Edits to a minibinder against integration host factor subunit beta

The binder covers a largely hydrophobic surface of integration host factor subunit beta from an Elusimicrobiota bacterium, where helices and strands present phenylalanine, leucine and isoleucine side chains bordered by lysine and arginine. The 63-residue binder meets it with three helices and a short strand that pairs with a target strand.

Target sequence: MRREMMNKKQMIDELSRQFPREVECEYFVNKLFEIIKENLKKGEKVVISGFGTFKVVEHMPAVRRNPRTNEKITVGPLKKIRFKPSKTLFGK

Starting binder: PSRDELVQRVLQSAALWLLGSPRVRRRARRRARRALEELAEMNGGEPVEVEFTPEEFDRWARQ

This is the structural model for those sequences.
Amino acid sequence: MRREMMNKKQMIDELSRQFPREVECEYFVNKLFEIIKENLKKGEKVVISGFGTFKVVEHMPAVRRNPRTNEKITVGPLKKIRFKPSKTLFGK
Amino acid sequence: PSRDELVQRVLQSAALWLLGSPRVRRRARRRARRALEELAEMNGGEPVEVEFTPEEFDRWARQ
Repeated sequence: MRREMMNKKQMIDELSRQFPREVECEYFVNKLFEIIKENLKKGEKVVISGFGTFKVVEHMPAVRRNPRTNEKITVGPLKKIRFKPSKTLFGK
Repeated sequence: PSRDELVQRVLQSAALWLLGSPRVRRRARRRARRALEELAEMNGGEPVEVEFTPEEFDRWARQ
């Protein structure tokens, strides 16, 4: 069964139908966020070829301190979004 | 720039990368790389994976 990952072409196609110009980067970022969030909620990672990958990860409960009060609190378990940049992004 | 601003720059660069011409994509790569390097310095280490919460993700859509 193929993974249902959203690739660069699919994101370009979806956004390009609405905004063929680059003038409104904030709006494009917002739409990108929505698309990534929807796919991550389904448990699918989002791969942007040549740029990086977004996926959902879970962290075990952790003790954190409040920097204002210096009180320790227990947080978690938490779901976070992890972005792993591709090697192409950093070089070559 | 704050951590949130740096993460926002990475995500904005992803959109530019997806939609941009070759020239815009080169700029997007440089912006993302610079932001990731600054994030790594804040974390005392290598330019590696960046994590954020779904709430941080949502905050950008409202800014």

All structures and binding outcomes here are computer predictions, not measurements. Each variant edits the template, meaning the best binder so far, and is compared with it.

1. Val50→His + Phe52→Gln edits the binder's strand. Val50 and Phe52 form backbone hydrogen bonds with target Phe83 and Ile81, respectively, and the Phe52 ring rests against target Phe54 and Ile81. The pair probably impairs binding severely and is dropped. The variant cannot be placed reliably on the target; polar side chains plausibly deprive the paired strands of hydrophobic support.

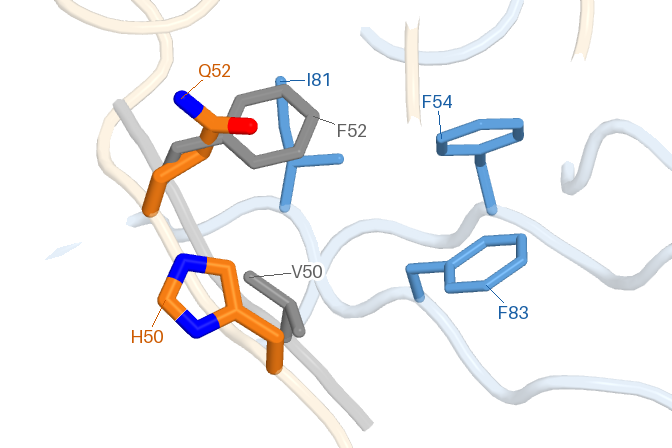
Val50→His + Phe52→Gln, with old side chains in gray, new ones in orange, and target Phe54, Ile81 and Phe83 in blue. Only one of the repeated predictions is pictured each time, with dashes for its possible hydrogen bonds; a bond that most other predictions lack is treated as absent in the text.

2. Thr53→Glu changes a loop residue that lies against target Lys80. Note: the edit is expected to leave the complex about as stable as before, so the template stays. Glu53 only grazes target Pro77 and Lys80, while binder Arg29 gains a hydrogen bond to the backbone of target Thr88. No salt bridge forms with the lysine, which may explain why the charge adds little.

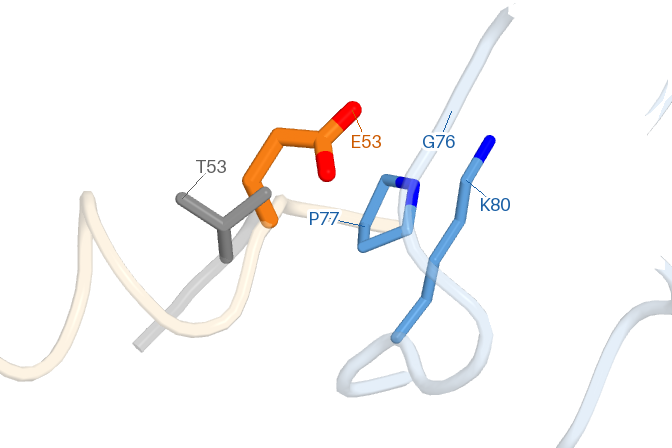
Thr53→Glu beside target Gly76, Pro77 and Lys80.

3. Arg25→Lys alters a helix 2 residue with no lasting target contact. Its predicted effect on binding: a probable wash, and Arg25 stays. Lysine also fails to engage the target, so one positive side chain apparently serves as well as the other.

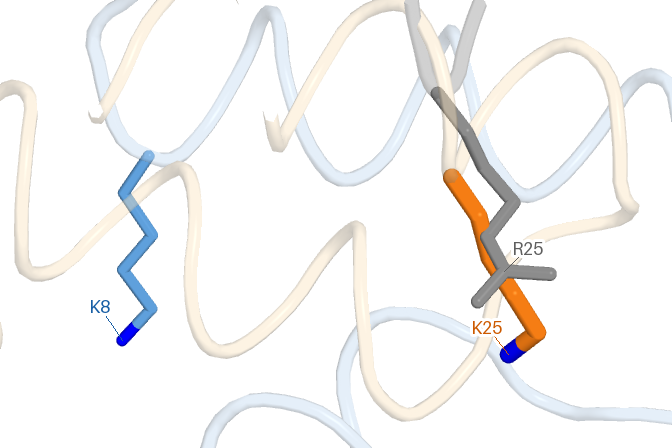
Arg25→Lys with target Lys8.

4. Trp17→Tyr + Pro54→Phe edits helices 1 and 3. Trp17 touches target Ile48, Gly50 and Phe51 and hydrogen-bonds to the Ser49 backbone; Pro54 only brushes target Lys79, Lys80 and Ile81. If tested, this variant is predicted to come out ahead of the template, and both edits carry forward. Tyr17 preserves the tryptophan's contacts, while the binder's new Phe54 reaches target Lys37, Leu40, Lys41, Val56 and Ile81. Binder Arg29 gains hydrogen bonds to the target backbone, and binder Leu36 loses target Phe83. Filling the patch around position 54 is the likeliest benefit, though neither edit is tried alone.

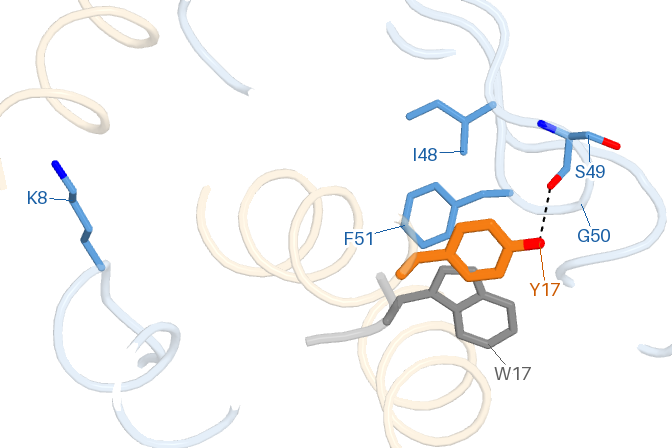
Trp17→Tyr with target Lys8, Ile48, Ser49, Gly50 and Phe51.

5. Gln12→Phe + Ser21→Asp + Arg29→Lys spans helix 1, the following loop and helix 2. Gln12 touches target Met6, Asn7 and Met11, bonding to the Asn7 backbone. Ser21 hydrogen-bonds to target Gln18, and Arg29 touches target Leu89 and bonds to the Gly50 and Thr88 backbones. The combination is a predicted gain for binding and becomes the template. Phe12 gives up the hydrogen bond but adds target Phe33, Asp21 holds target Gln18 through a backbone hydrogen bond, and Lys29 keeps only target Leu89. Binder Gln8 now bonds to the backbone of target Met6. Added hydrophobic burial may outweigh the lost bonds, but the credit cannot be divided.

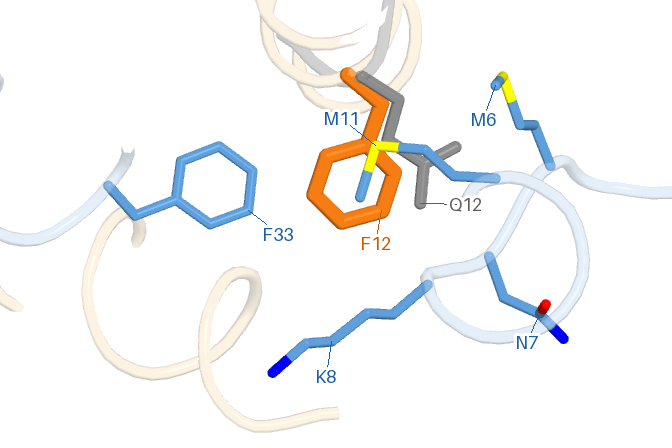
Gln12→Phe with target Met6, Asn7, Lys8, Met11 and Phe33.

6. Leu18→Met + Phe52→Leu + Gln63→Tyr edits helix 1, the strand and the C-terminus. Leu18 contacts target Leu32 and Ile48, Phe52 contacts target Phe54 and Ile81, and Gln63 skims target Asn7 and Lys8. The set probably impairs binding and is dropped. Met18 keeps the same partners and Tyr63 leans on target Asn7. Leu52 retains the strand pairing but no longer reaches target Phe54, a plausible source of the loss.

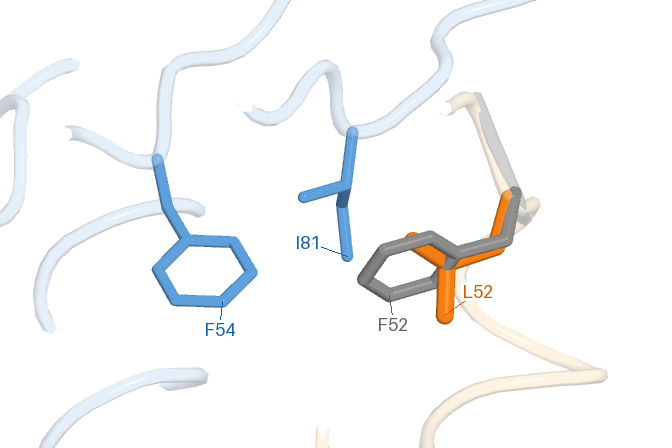
Phe52→Leu with target Phe54 and Ile81.

7. Phe12→Glu + Thr53→Tyr replaces the ring among target Met6, Asn7, Met11 and Phe33, and the loop residue on target Lys80. Note: the pair is expected to weaken the complex greatly, so the template stays. Tyr53 still touches the lysine, but Glu12 loses target Met11 and Phe33, and binder Arg31 loses its salt bridge to target Glu14. A carboxylate in hydrophobic surroundings is the likelier cause.

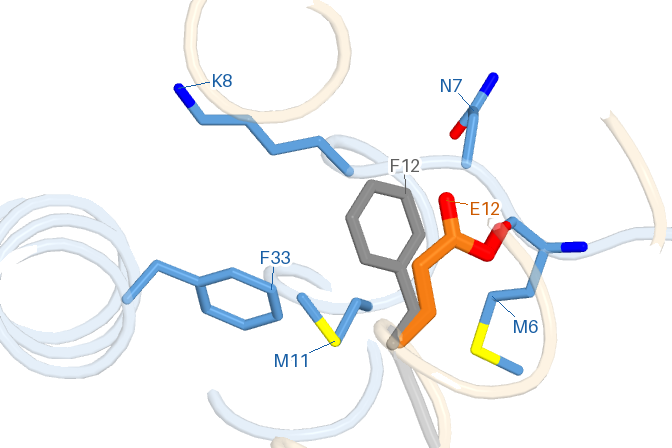
Phe12→Glu with target Met6, Asn7, Lys8, Met11 and Phe33.

8. Ala32→Lys lengthens a helix 2 residue tucked against target Phe51 and Leu89. Its predicted effect on binding: a large impairment, and Ala32 stays. Lys32 adds contact with target Phe83 and a hydrogen bond to the Phe51 backbone, but binder Arg33 loses target Phe90. A long, charged side chain probably crowds a nonpolar site suited to a methyl group.

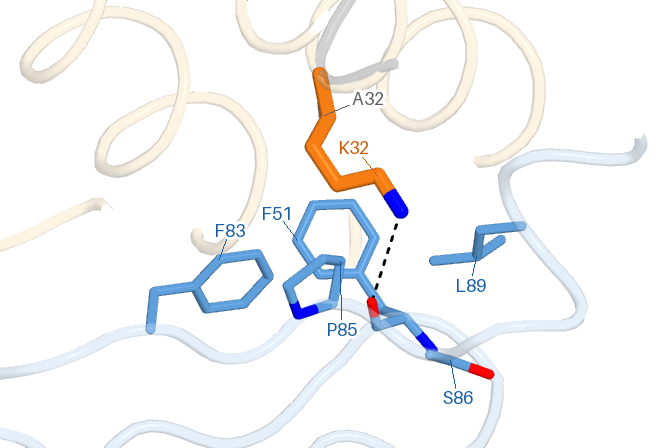
Ala32→Lys with target Phe51, Phe83, Pro85, Ser86 and Leu89.

9. Leu16→Phe + Phe57→Tyr edits helices 1 and 3. Leu16 touches target Met6, Met11 and Leu15; Phe57 touches target Phe33, Ile36, Lys37 and Ile81. If tested, the variant is expected to come out about level with the template, which is retained. Phe16 adds target Glu14 and Tyr57 hydrogen-bonds to the backbone of target Phe33, while binder Leu19 loses its bond to target Gln18. Both sites seem to accept a somewhat larger residue that preserves their hydrophobic contacts.

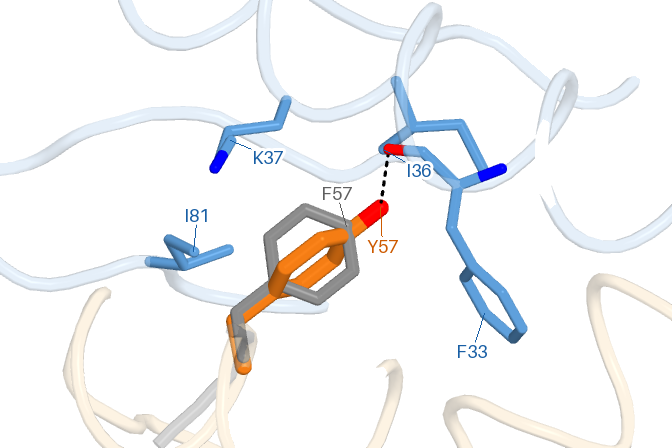
Phe57→Tyr with target Phe33, Ile36, Lys37 and Ile81.

10. Phe12→Ile + Asp21→Ser + Arg31→Thr changes the ring beside target Met11 and Phe33, the loop residue on target Gln18, and a helix 2 arginine that touches target Met6 and pairs with Glu14. The set is a large predicted loss for binding and is dropped. Ile12 touches target Lys8, Met11 and Phe33 but loses Met6 and Asn7. Ser21 still bonds to target Gln18, whereas Thr31 disengages. Binder Gln8 and Leu16 also release target Met6, suggesting a loosened hold on the target's N-terminal segment on top of the lost salt bridge.

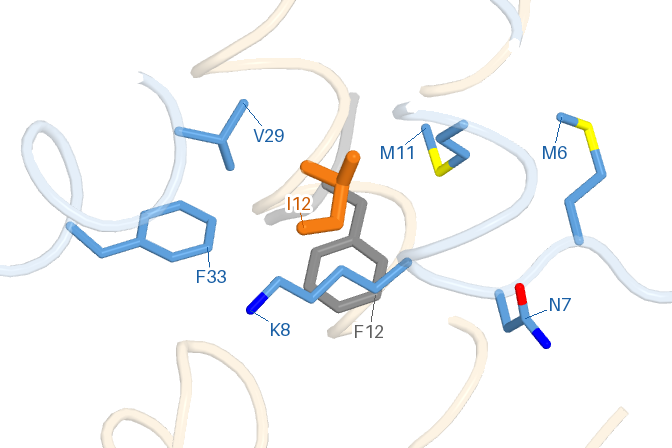
Phe12→Ile with target Met6, Asn7, Lys8, Met11, Val29 and Phe33.

11. Arg33→His + Glu38→Ala + Asp58→Leu replaces charged residues in helices 2 and 3. Arg33 lies on target Phe90 and bonds to the Leu89 backbone, Glu38 has no regular target partner, and Asp58 forms a salt bridge with target Lys37. The set probably impairs binding severely and is dropped. His33 keeps only target Phe90, and neither Ala38 nor Leu58 engages the target. Helix 1 contacts also shift, with binder Leu16 leaving target Met6 and Met11. The lost polar links may be responsible.

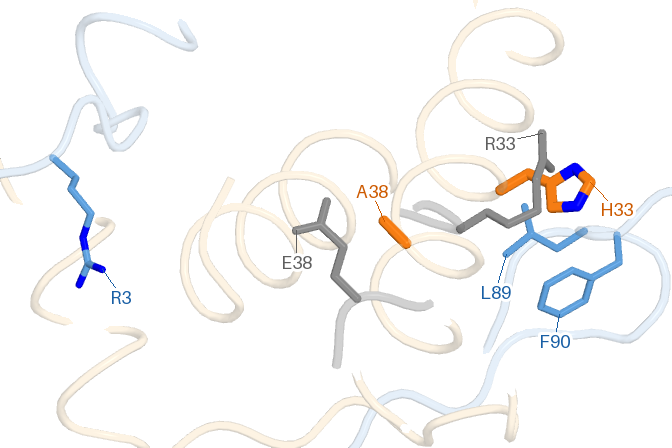
Arg33→His + Glu38→Ala with target Arg3, Leu89 and Phe90.

12. Glu38→Leu changes that unengaged helix 2 residue alone. Note: the edit is expected to leave the strength of the complex essentially unchanged, and Glu38 stays. Leucine finds no target partner either. The charge seems dispensable, which points toward positions 33 and 58 for the previous loss.

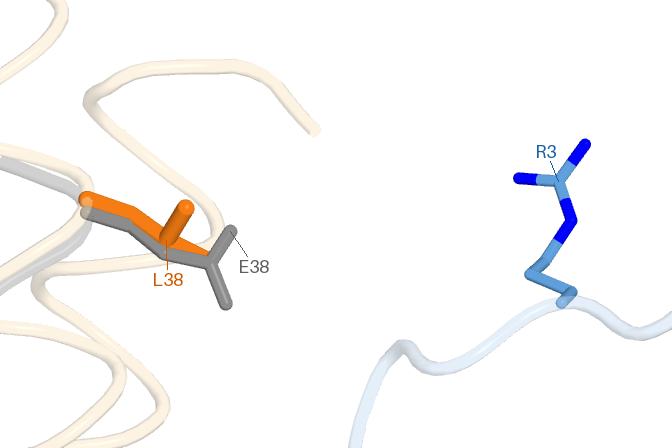
Glu38→Leu with target Arg3.

13. Gln8→Arg edits a helix 1 residue that hydrogen-bonds to the backbone of target Met6. Its predicted effect on binding: a probable wash, and Gln8 stays. Arg8 makes the same bond, so either side chain appears adequate. Binder Arg23 also comes near the like-charged target Arg17, without evident net cost.

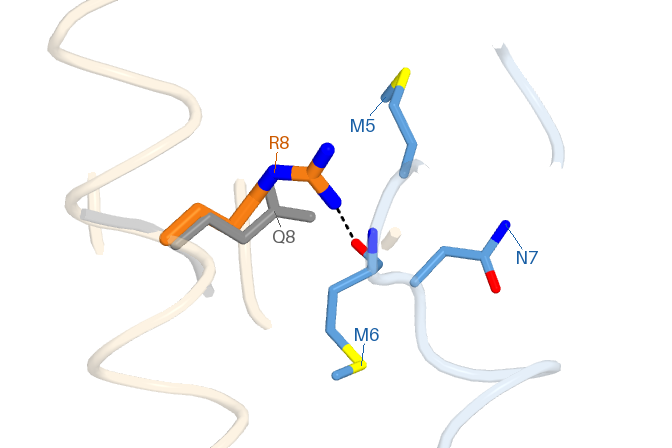
Gln8→Arg with target Met5, Met6 and Asn7.

14. Arg9→Met replaces a helix 1 residue in only glancing contact with target Met6. If tested, the variant is predicted to come out ahead of the template, and it carries forward. Met9 settles against target Met5 and Met6, and binder Gln63 now touches target Lys8 and bonds to its backbone. A flexible, nonpolar side chain likely suits these methionines better than a charged one.

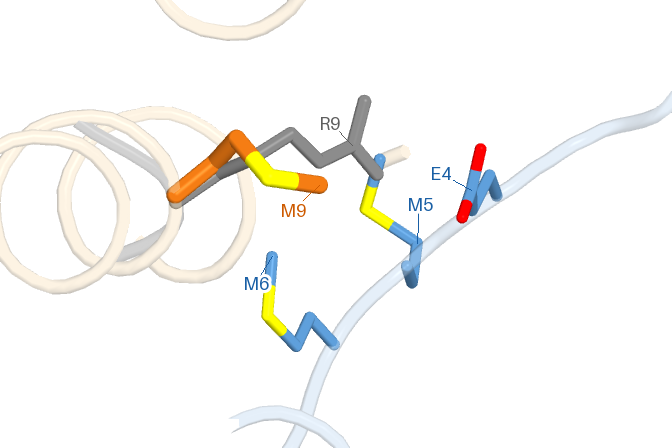
Arg9→Met with target Glu4, Met5 and Met6.

15. Glu5→Tyr changes an early helix 1 residue resting on target Met5. The edit is a predicted loss for binding and is dropped. Tyr5 adds contact with target Met6 and bonds to the backbones of target Glu4 and Met6, yet binder Gln63 releases target Lys8. The local contacts do not explain the result; the loss elsewhere may contribute.

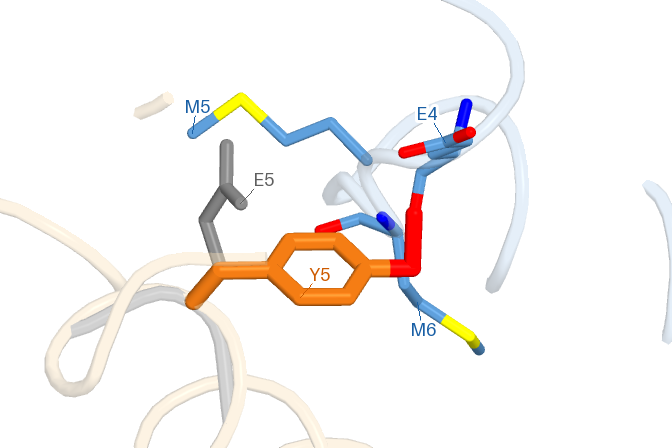
Glu5→Tyr with target Glu4, Met5 and Met6.

16. Phe12→Trp enlarges the ring that now sits among target Met6, Asn7, Lys8, Met11 and Phe33. The edit probably impairs binding, so Phe12 stays. Trp12 keeps these partners and bonds to the backbone of target Met6, but binder Gln8 and Gln63 lose their hydrogen bonds to the target backbone. The bulkier indole may displace its neighbors.

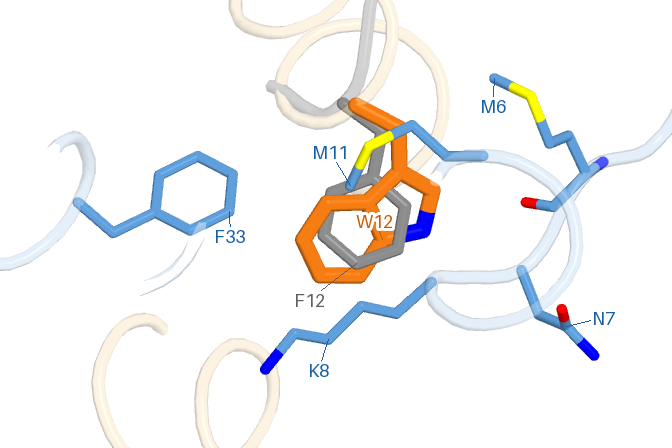
Phe12→Trp with target Met6, Asn7, Lys8, Met11 and Phe33.

17. Met9→Arg + Phe12→Gln + Arg31→Thr changes residues that all touch target Met6 and also reach target Met5, Phe33 and Glu14, respectively. Note: the set is expected to weaken the complex greatly, and the template stays. Arg9 and Thr31 make no lasting contact, and Gln12 holds only target Asn7 and Met11. Binder Gln8 and Leu16 lose target Met6 too. As in variant 10, uncovering that methionine and breaking the salt bridge are likely costs.

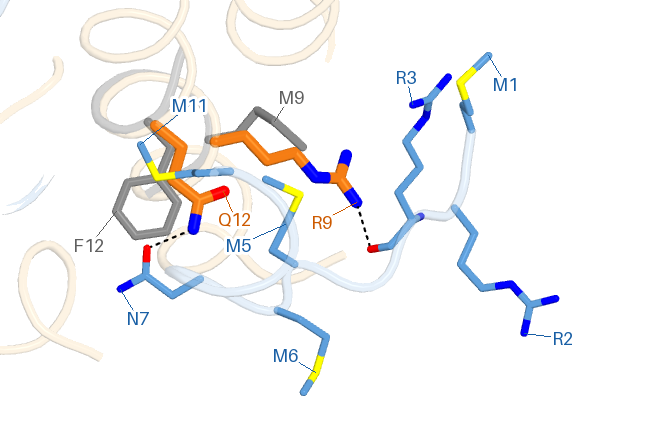
Met9→Arg + Phe12→Gln with target Met1, Arg2, Arg3, Met5, Met6, Asn7 and Met11.

The best design is variant 14, carrying Arg9→Met + Gln12→Phe + Trp17→Tyr + Ser21→Asp + Arg29→Lys + Pro54→Phe. Its interface is modelled with confidence, and it is predicted to bind far better than the starting binder.

Final binder: PSRDELVQMVLFSAALYLLGDPRVRRRAKRRARRALEELAEMNGGEPVEVEFTFEEFDRWARQ

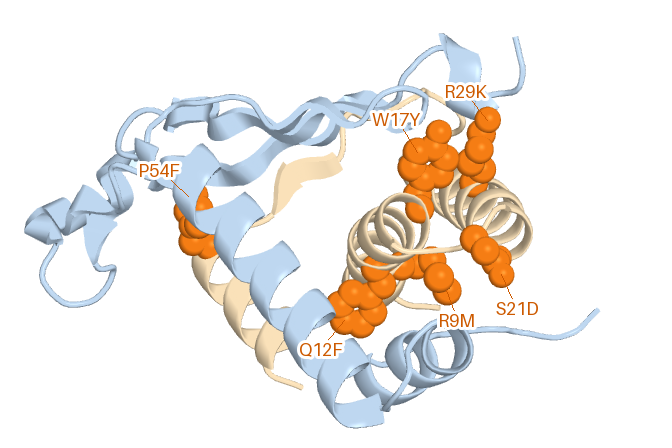
The final complex, with the target in pale blue, the binder in pale orange, and side chains that differ from the start as orange spheres.

The predictions favor a binder that covers the target's N-terminal methionines and Phe33 with fitted nonpolar side chains: methionine at binder position 9 and phenylalanine at 12. They also favor an intact strand pairing through binder Val50 and Phe52, aromatic rings at binder positions 54 and 57 near target Ile81, and a small residue at 32. Around this core, the preferred designs keep binder Arg31 paired with target Glu14, binder Asp58 with target Lys37, and binder Arg33 bonded to target Leu89. Support for these polar links, the strand and the helix 3 rings comes only from combined edits.

Binder positions 8, 25, 38 and 53 tolerate the single edits tried. The predictions argue against polar residues at 50 and 52 together, lysine at 32, tyrosine at 5, and a charge or an oversized ring at 12. Extra contacts at an edited residue are no assurance of better predicted binding, especially when contacts elsewhere are lost.